# A minibinder interface on GlcNAc-PI de-N-acetylase

A helical tryptophan, set between aliphatic side chains and a run of arginines, marks the binding site on this GlcNAc-PI de-N-acetylase from Chloroflexota.

Target sequence, possibly one domain of the protein: MPEPFGRALRRKRVLVFEAHGDDMEFTSGGTIAKFADRGHEVTLVVATDNDKGSFELTAEELRAARDREVHGAAEVLGIQRVICLGYSDGELQEQAPLHVLRGRFMRIIREVKADIVFTWDPFTPYEGHPDHRAVATAANEAASFAHFPLYYPEQVREGLEPYYVSEQWFFAKAPRDRNKFVDITDYIDKKIEALYQHESQMVLTVQDLQFALRASGLEVPWLADLDPHDYREAIDRQMRAVARAVGRECGFEYAEGFRRTRFGVIPRLAEGQEPAEDV

Starting 65-residue minibinder: MSERYKELQRRADKALFRMQEKDPSDRVQKFVAAAYLVLDKLGEEGLDEREEFVKKLEEIERRLS

All structures and binding effects described here are computed, not measured. Each variant carries mutations in the binder and is compared with the template, the best design so far, from which it is made.

## Helix 2 and its neighbours

The first variant changes aspartate 40 to glutamine and lysine 41 to glutamate. Asp40 forms salt bridges with target Arg237 and Arg244, while Lys41 pairs with target Glu233 and lies against Trp222 and Arg237. Under these mutations, predicted binding is far worse. The variant has no reliable bound pose. Lost charge pairing is a likely cause, though the two effects cannot be separated.

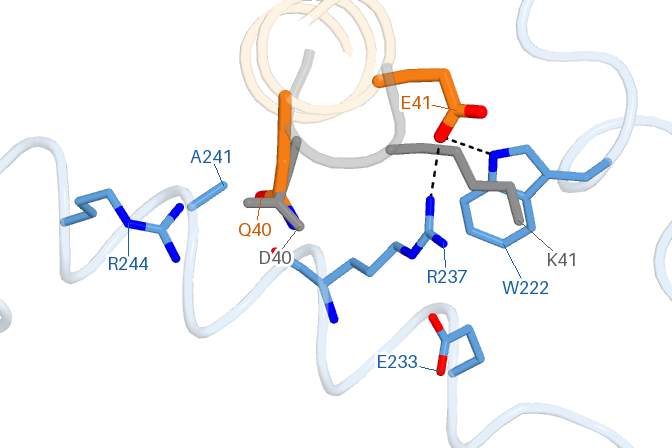
Aspartate 40 to glutamine and lysine 41 to glutamate, with old side chains in gray, new ones in orange, and target residues including Glu233, Arg237 and Arg244 in blue. In every panel, a dashed line is a polar contact in that particular model; the text counts only contacts that most of the models share.

Alanine 34 to aspartate comes with phenylalanine 53 to leucine, in helix 3. Ala34 touches target Leu213, and Phe53 touches target Leu218. For this variant, predicted affinity falls steeply. Its placement is uncertain, but a carboxylate among leucines would be costly to bury, and the smaller residue 53 may add to the loss.

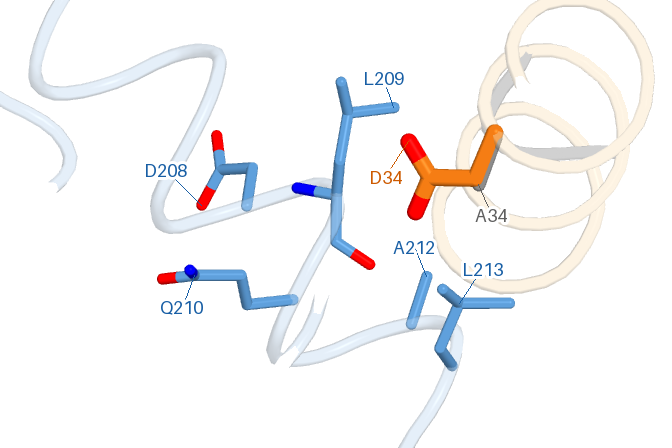
Alanine 34 to aspartate, overlaid on the template's pose beside target Asp208, Leu209 and Leu213.

Glutamine 9 to tyrosine is paired with lysine 41 to arginine. Gln9, in helix 1, only grazes target Arg248, while Lys41 sits among target Trp222, Glu233 and Arg237. Relative to the template, modelled binding deteriorates, and no dependable pose emerges. Arginine keeps the charge, so its broader tip may fit poorly beside target Arg237, or the tyrosine may be responsible.

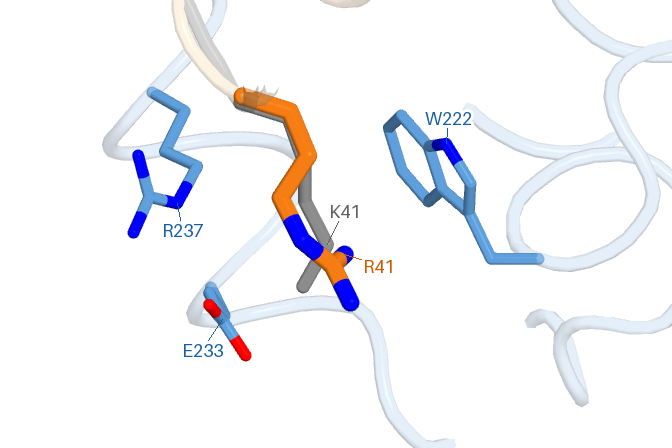
Lysine 41 to arginine, with target Trp222, Glu233 and Arg237.

Another variant combines arginine 27 to leucine with leucine 37 to arginine. Arg27 has no lasting contact, whereas Leu37 nestles among target Trp222, Leu223, Ala234, Arg237 and Gln238. The computed effect is strongly unfavorable. New contacts cannot be assigned, but the probable cause is a long, charged side chain entering a largely nonpolar pocket with an arginine in its wall.

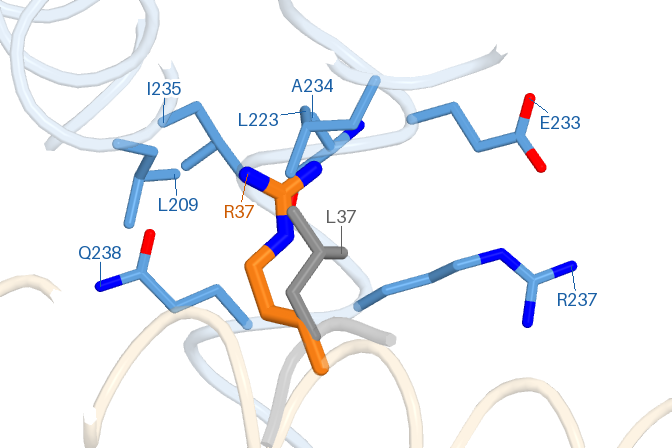
Leucine 37 to arginine, overlaid on the template's pose among target Leu223, Ala234, Arg237 and Gln238.

Valine 38 to leucine alters a residue that rests on target Val220. With this mutation, the binder is expected to bind much less tightly. No reliable complex is obtained. Since both side chains are hydrophobic, the result suggests a close fit that cannot take leucine's extra length or different branching.

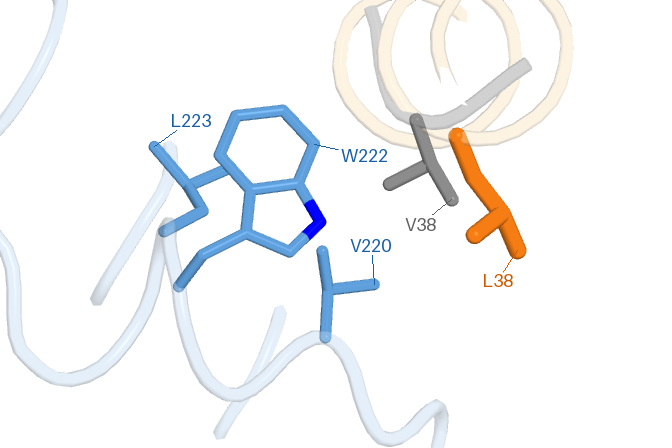
Valine 38 to leucine, with target Val220, Trp222 and Leu223.

Proline 24 to phenylalanine changes the loop before helix 2, where the proline meets target Tyr126. Predicted adhesion to the target becomes far weaker, and the pose is unresolved. Although phenylalanine could in principle stack with tyrosine, proline's compact ring and restrained backbone may be what holds this loop in place.

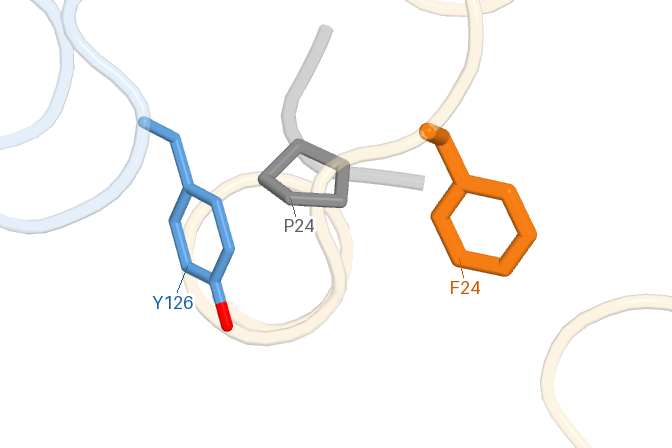
Proline 24 to phenylalanine, overlaid on the template's pose beside target Tyr126.

Leucine 37 to proline replaces the side chain lodged beside target Trp222 and Leu223. Under this mutation, computed binding is far worse. The binder cannot be placed with confidence. Proline would underfill the pocket and, lacking a backbone amide hydrogen, probably distorts helix 2 as well.

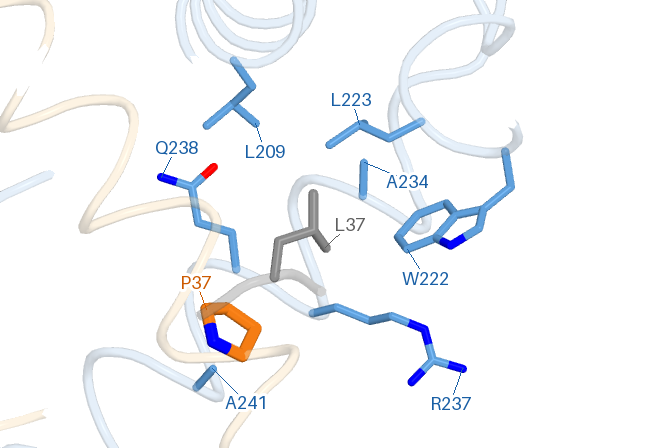
Leucine 37 to proline, overlaid on the template's pose among target Trp222, Leu223, Ala234 and Gln238.

## Helix 1 and the contact face of helix 2

Phenylalanine 17 to tryptophan affects a helix 1 residue with no persistent target contact. For this variant, predicted affinity rises, and it becomes the template. Trp17 makes no stable contact either, so the contacts do not explain the gain.

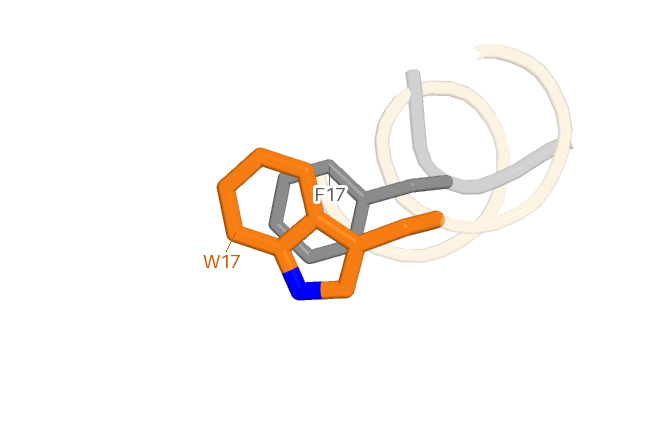
Phenylalanine 17 to tryptophan, with no target residue near enough to be drawn.

Alanine 33 to tyrosine accompanies lysine 56 to glutamine. Ala33 touches target Gln238, and Lys56 lies along target Leu218. Relative to the template, modelled binding deteriorates sharply, leaving no trustworthy pose. A rigid aromatic ring may not fit at position 33, or glutamine may cover the target's leucine less well than lysine's long hydrocarbon stem does.

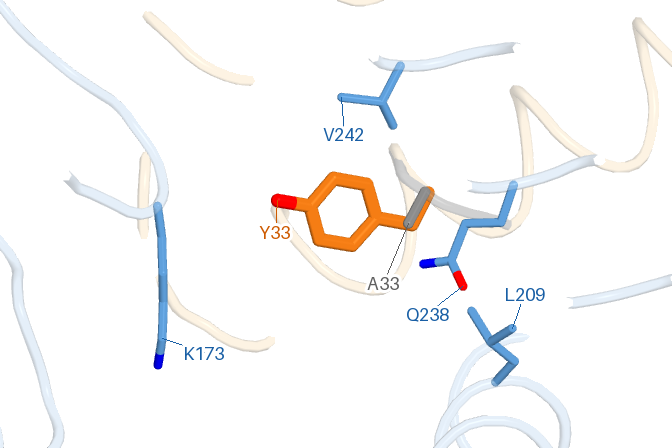
Alanine 33 to tyrosine, with target Lys173, Leu209, Gln238 and Val242.

Alanine 34 to glutamate replaces a methyl group that now contacts target Leu209 and Leu213. The computed effect is strongly unfavorable. Although the new contacts are unknown, this single mutation agrees with the earlier aspartate variant: the space between these leucines appears too tight or too nonpolar for an acidic side chain.

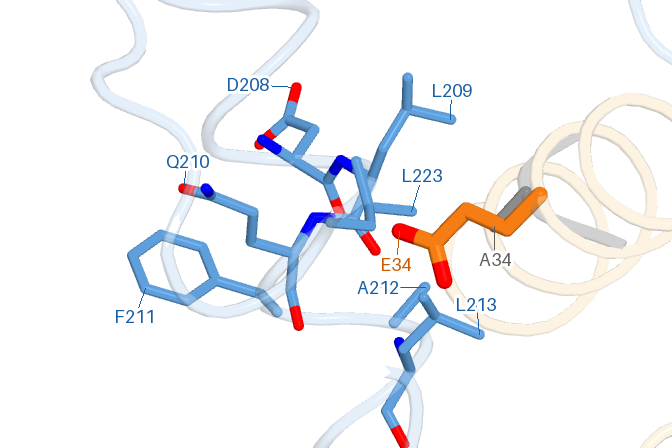
Alanine 34 to glutamate, overlaid on the template's pose near target Leu209, Ala212 and Leu213.

Aspartate 40 to tryptophan changes the residue that bridges target Arg237 and Arg244 and touches Ala241. With this mutation, the binder is expected to bind much less tightly. Its position on the target is unsettled. Tryptophan and the earlier glutamine are both neutral, which points to a need for negative charge between the two arginines.

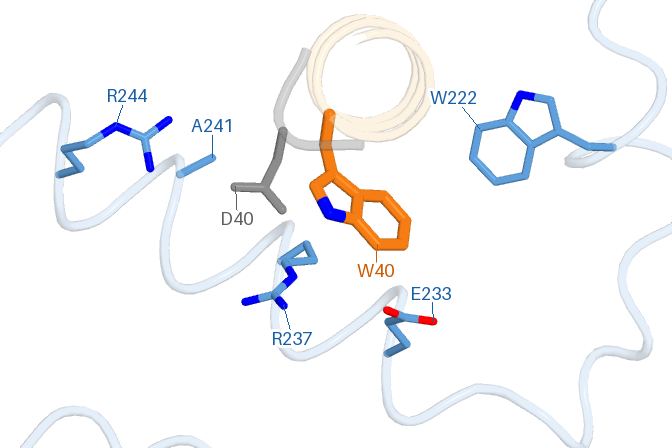
Aspartate 40 to tryptophan, with target Arg237, Ala241 and Arg244.

Aspartate 13 to leucine is combined with lysine 41 to tryptophan. The original residues form salt bridges with target Arg248 and Glu233, respectively. Together the mutations leave the binder with a far weaker predicted hold on the target, and no clear pose. Neither replacement can form an ion pair, a plausible cause, though their separate costs are unknown.

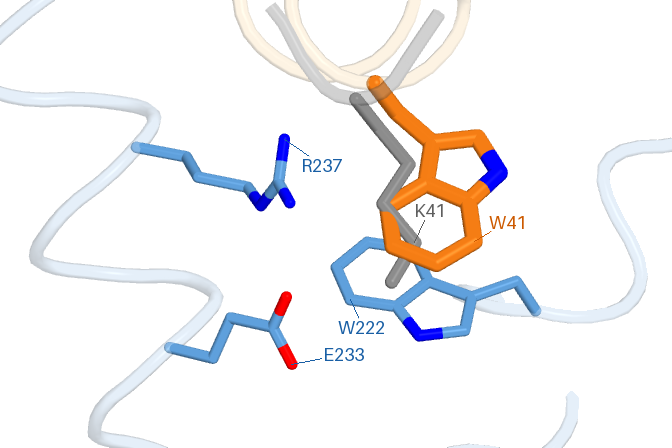
Lysine 41 to tryptophan, with target Trp222, Glu233 and Arg237.

Leucine 37 to glutamate puts an acid where leucine contacts target Trp222, Leu223 and Arg237. Under this mutation, predicted binding is far worse. The complex is poorly defined, but any attraction to the arginine seems insufficient to pay for stripping water from the carboxylate.

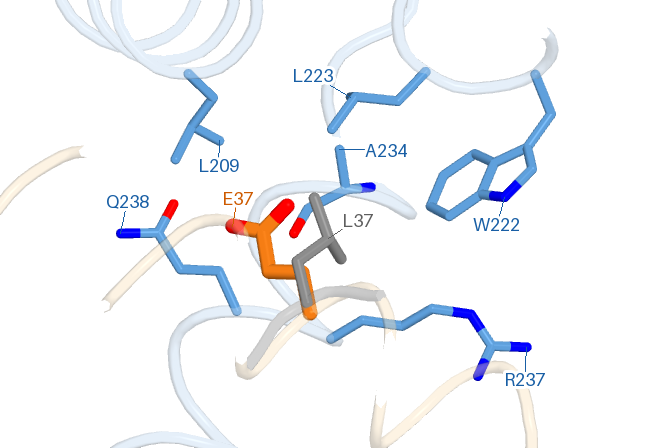
Leucine 37 to glutamate, overlaid on the template's pose among target Trp222, Leu223 and Arg237.

Leucine 37 to asparagine gives the same pocket a neutral, polar residue of roughly similar shape. For this variant, computed affinity falls greatly, again without a reliable pose. Charge alone therefore cannot account for the losses here, and the pocket probably needs a well-fitted hydrophobic side chain.

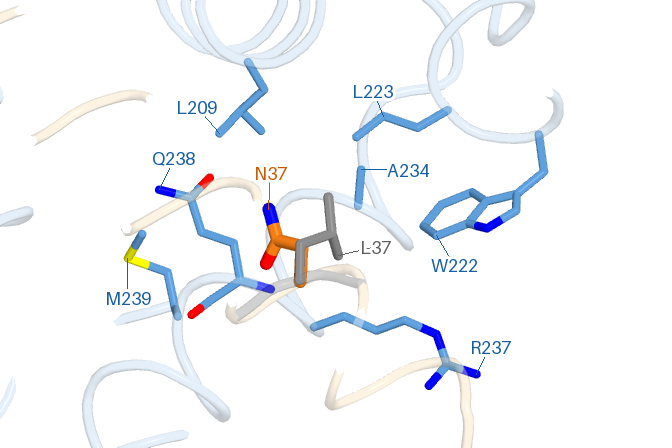
Leucine 37 to asparagine, overlaid on the template's pose among target Trp222, Leu223, Ala234 and Gln238.

## Contacts around the target's loops

Glutamine 20 to leucine changes a helix 1 residue that only brushes target Arg176. Relative to the template, modelled binding improves, and the mutation is carried forward alongside Trp17. Leu20 settles against target Ala174, so the likely benefit is a hydrophobic contact in place of a marginal polar one.

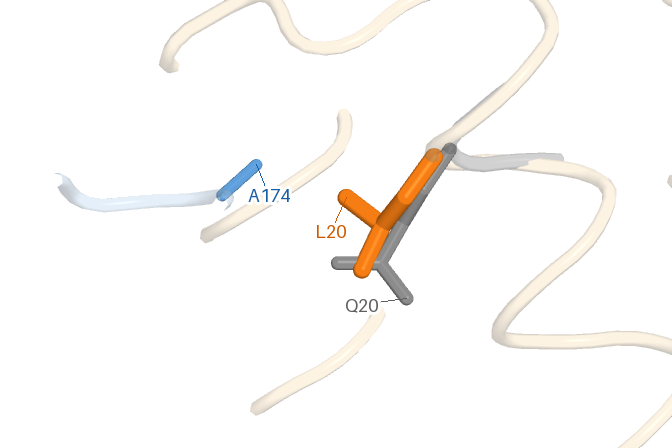
Glutamine 20 to leucine, with target Ala174.

Phenylalanine 31 to leucine comes with alanine 33 to arginine. Phe31 lies against target Ser216 and Leu218, and Ala33 against target Gln238. The computed effect is favorable, and both mutations enter the template. Leu31 keeps the contact with target Ser216 but gives up Leu218. Arg33 reaches target Phe26 and hydrogen-bonds to Gln238, while binder Gln29 gains a hydrogen bond to the backbone of target Lys173. Position 33 thus has room for a large residue, perhaps because arginine can bend where tyrosine cannot. The added contacts may explain the gain, but neither mutation is tested alone.

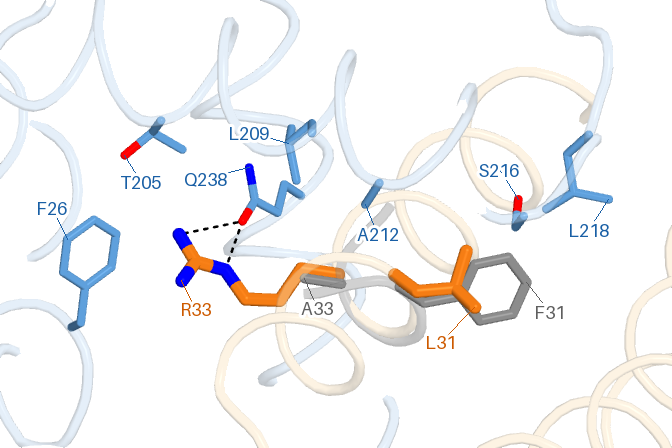
Phenylalanine 31 to leucine and alanine 33 to arginine, with target Phe26, Ser216, Leu218 and Gln238.

Lysine 56 to threonine and isoleucine 60 to asparagine alter helix 3 residues that both rest on target Leu218. With these mutations, the binder is expected to bind much less tightly, and the template is retained. Thr56 still touches target Leu218, but Asn60 only skims it and Ser216, and binder Leu20 loses its contact with target Ala174. Poorer hydrophobic cover of Leu218 is a likely cause, and both replacements are also less suited to a helix.

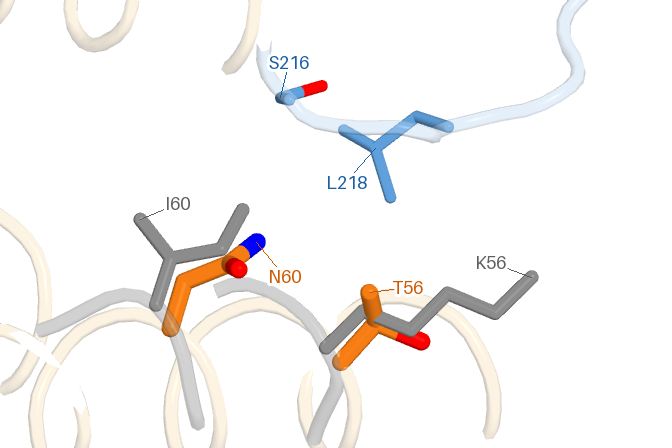
Lysine 56 to threonine and isoleucine 60 to asparagine, with target Ser216 and Leu218.

## The whole interface

The best design carries phenylalanine 17 to tryptophan, glutamine 20 to leucine, phenylalanine 31 to leucine and alanine 33 to arginine. It is predicted to bind far better than the starting design, and its interface is modelled with confidence.

Final sequence: MSERYKELQRRADKALWRMLEKDPSDRVQKLVRAAYLVLDKLGEEGLDEREEFVKKLEEIERRLS

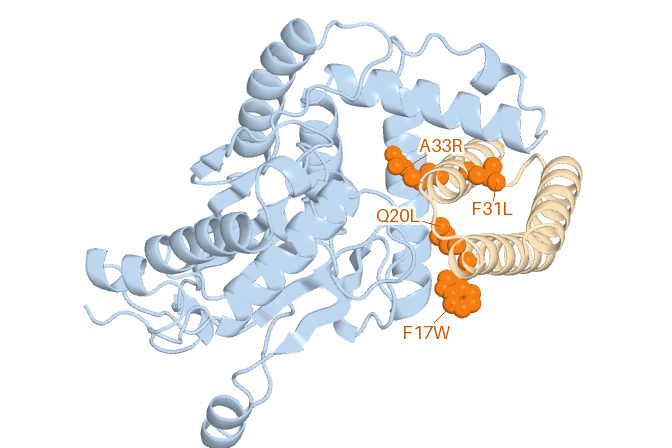
The final complex, with the target in pale blue, the binder in pale orange and side chains that differ from the start as orange spheres.

The predictions favor a closely fitted hydrophobic centre on binder helix 2: leucine at 37 in the pocket beside target Trp222, a small alanine at 34 against target Leu209, and valine at 38 against target Val220. Around it they favor complementary charges, most clearly binder Asp40 between target Arg237 and Arg244. Binder Lys41 opposite target Glu233 and binder Asp13 opposite target Arg248 also seem worth keeping, as does the covering of target Leu218 by binder Phe53, Lys56 and Ile60, although that evidence comes from paired mutations.

Elsewhere on the binder, predicted binding benefits from leucine at 20 near target Ala174, from tryptophan at 17 for unexplained reasons, and from leucine at 31 together with a flexible, hydrogen-bonding arginine at 33. The predictions argue against polar residues or proline at 37, acids at 34, loss of the charge at 40, phenylalanine in place of Pro24, and even the modest enlargement of Val38 to leucine.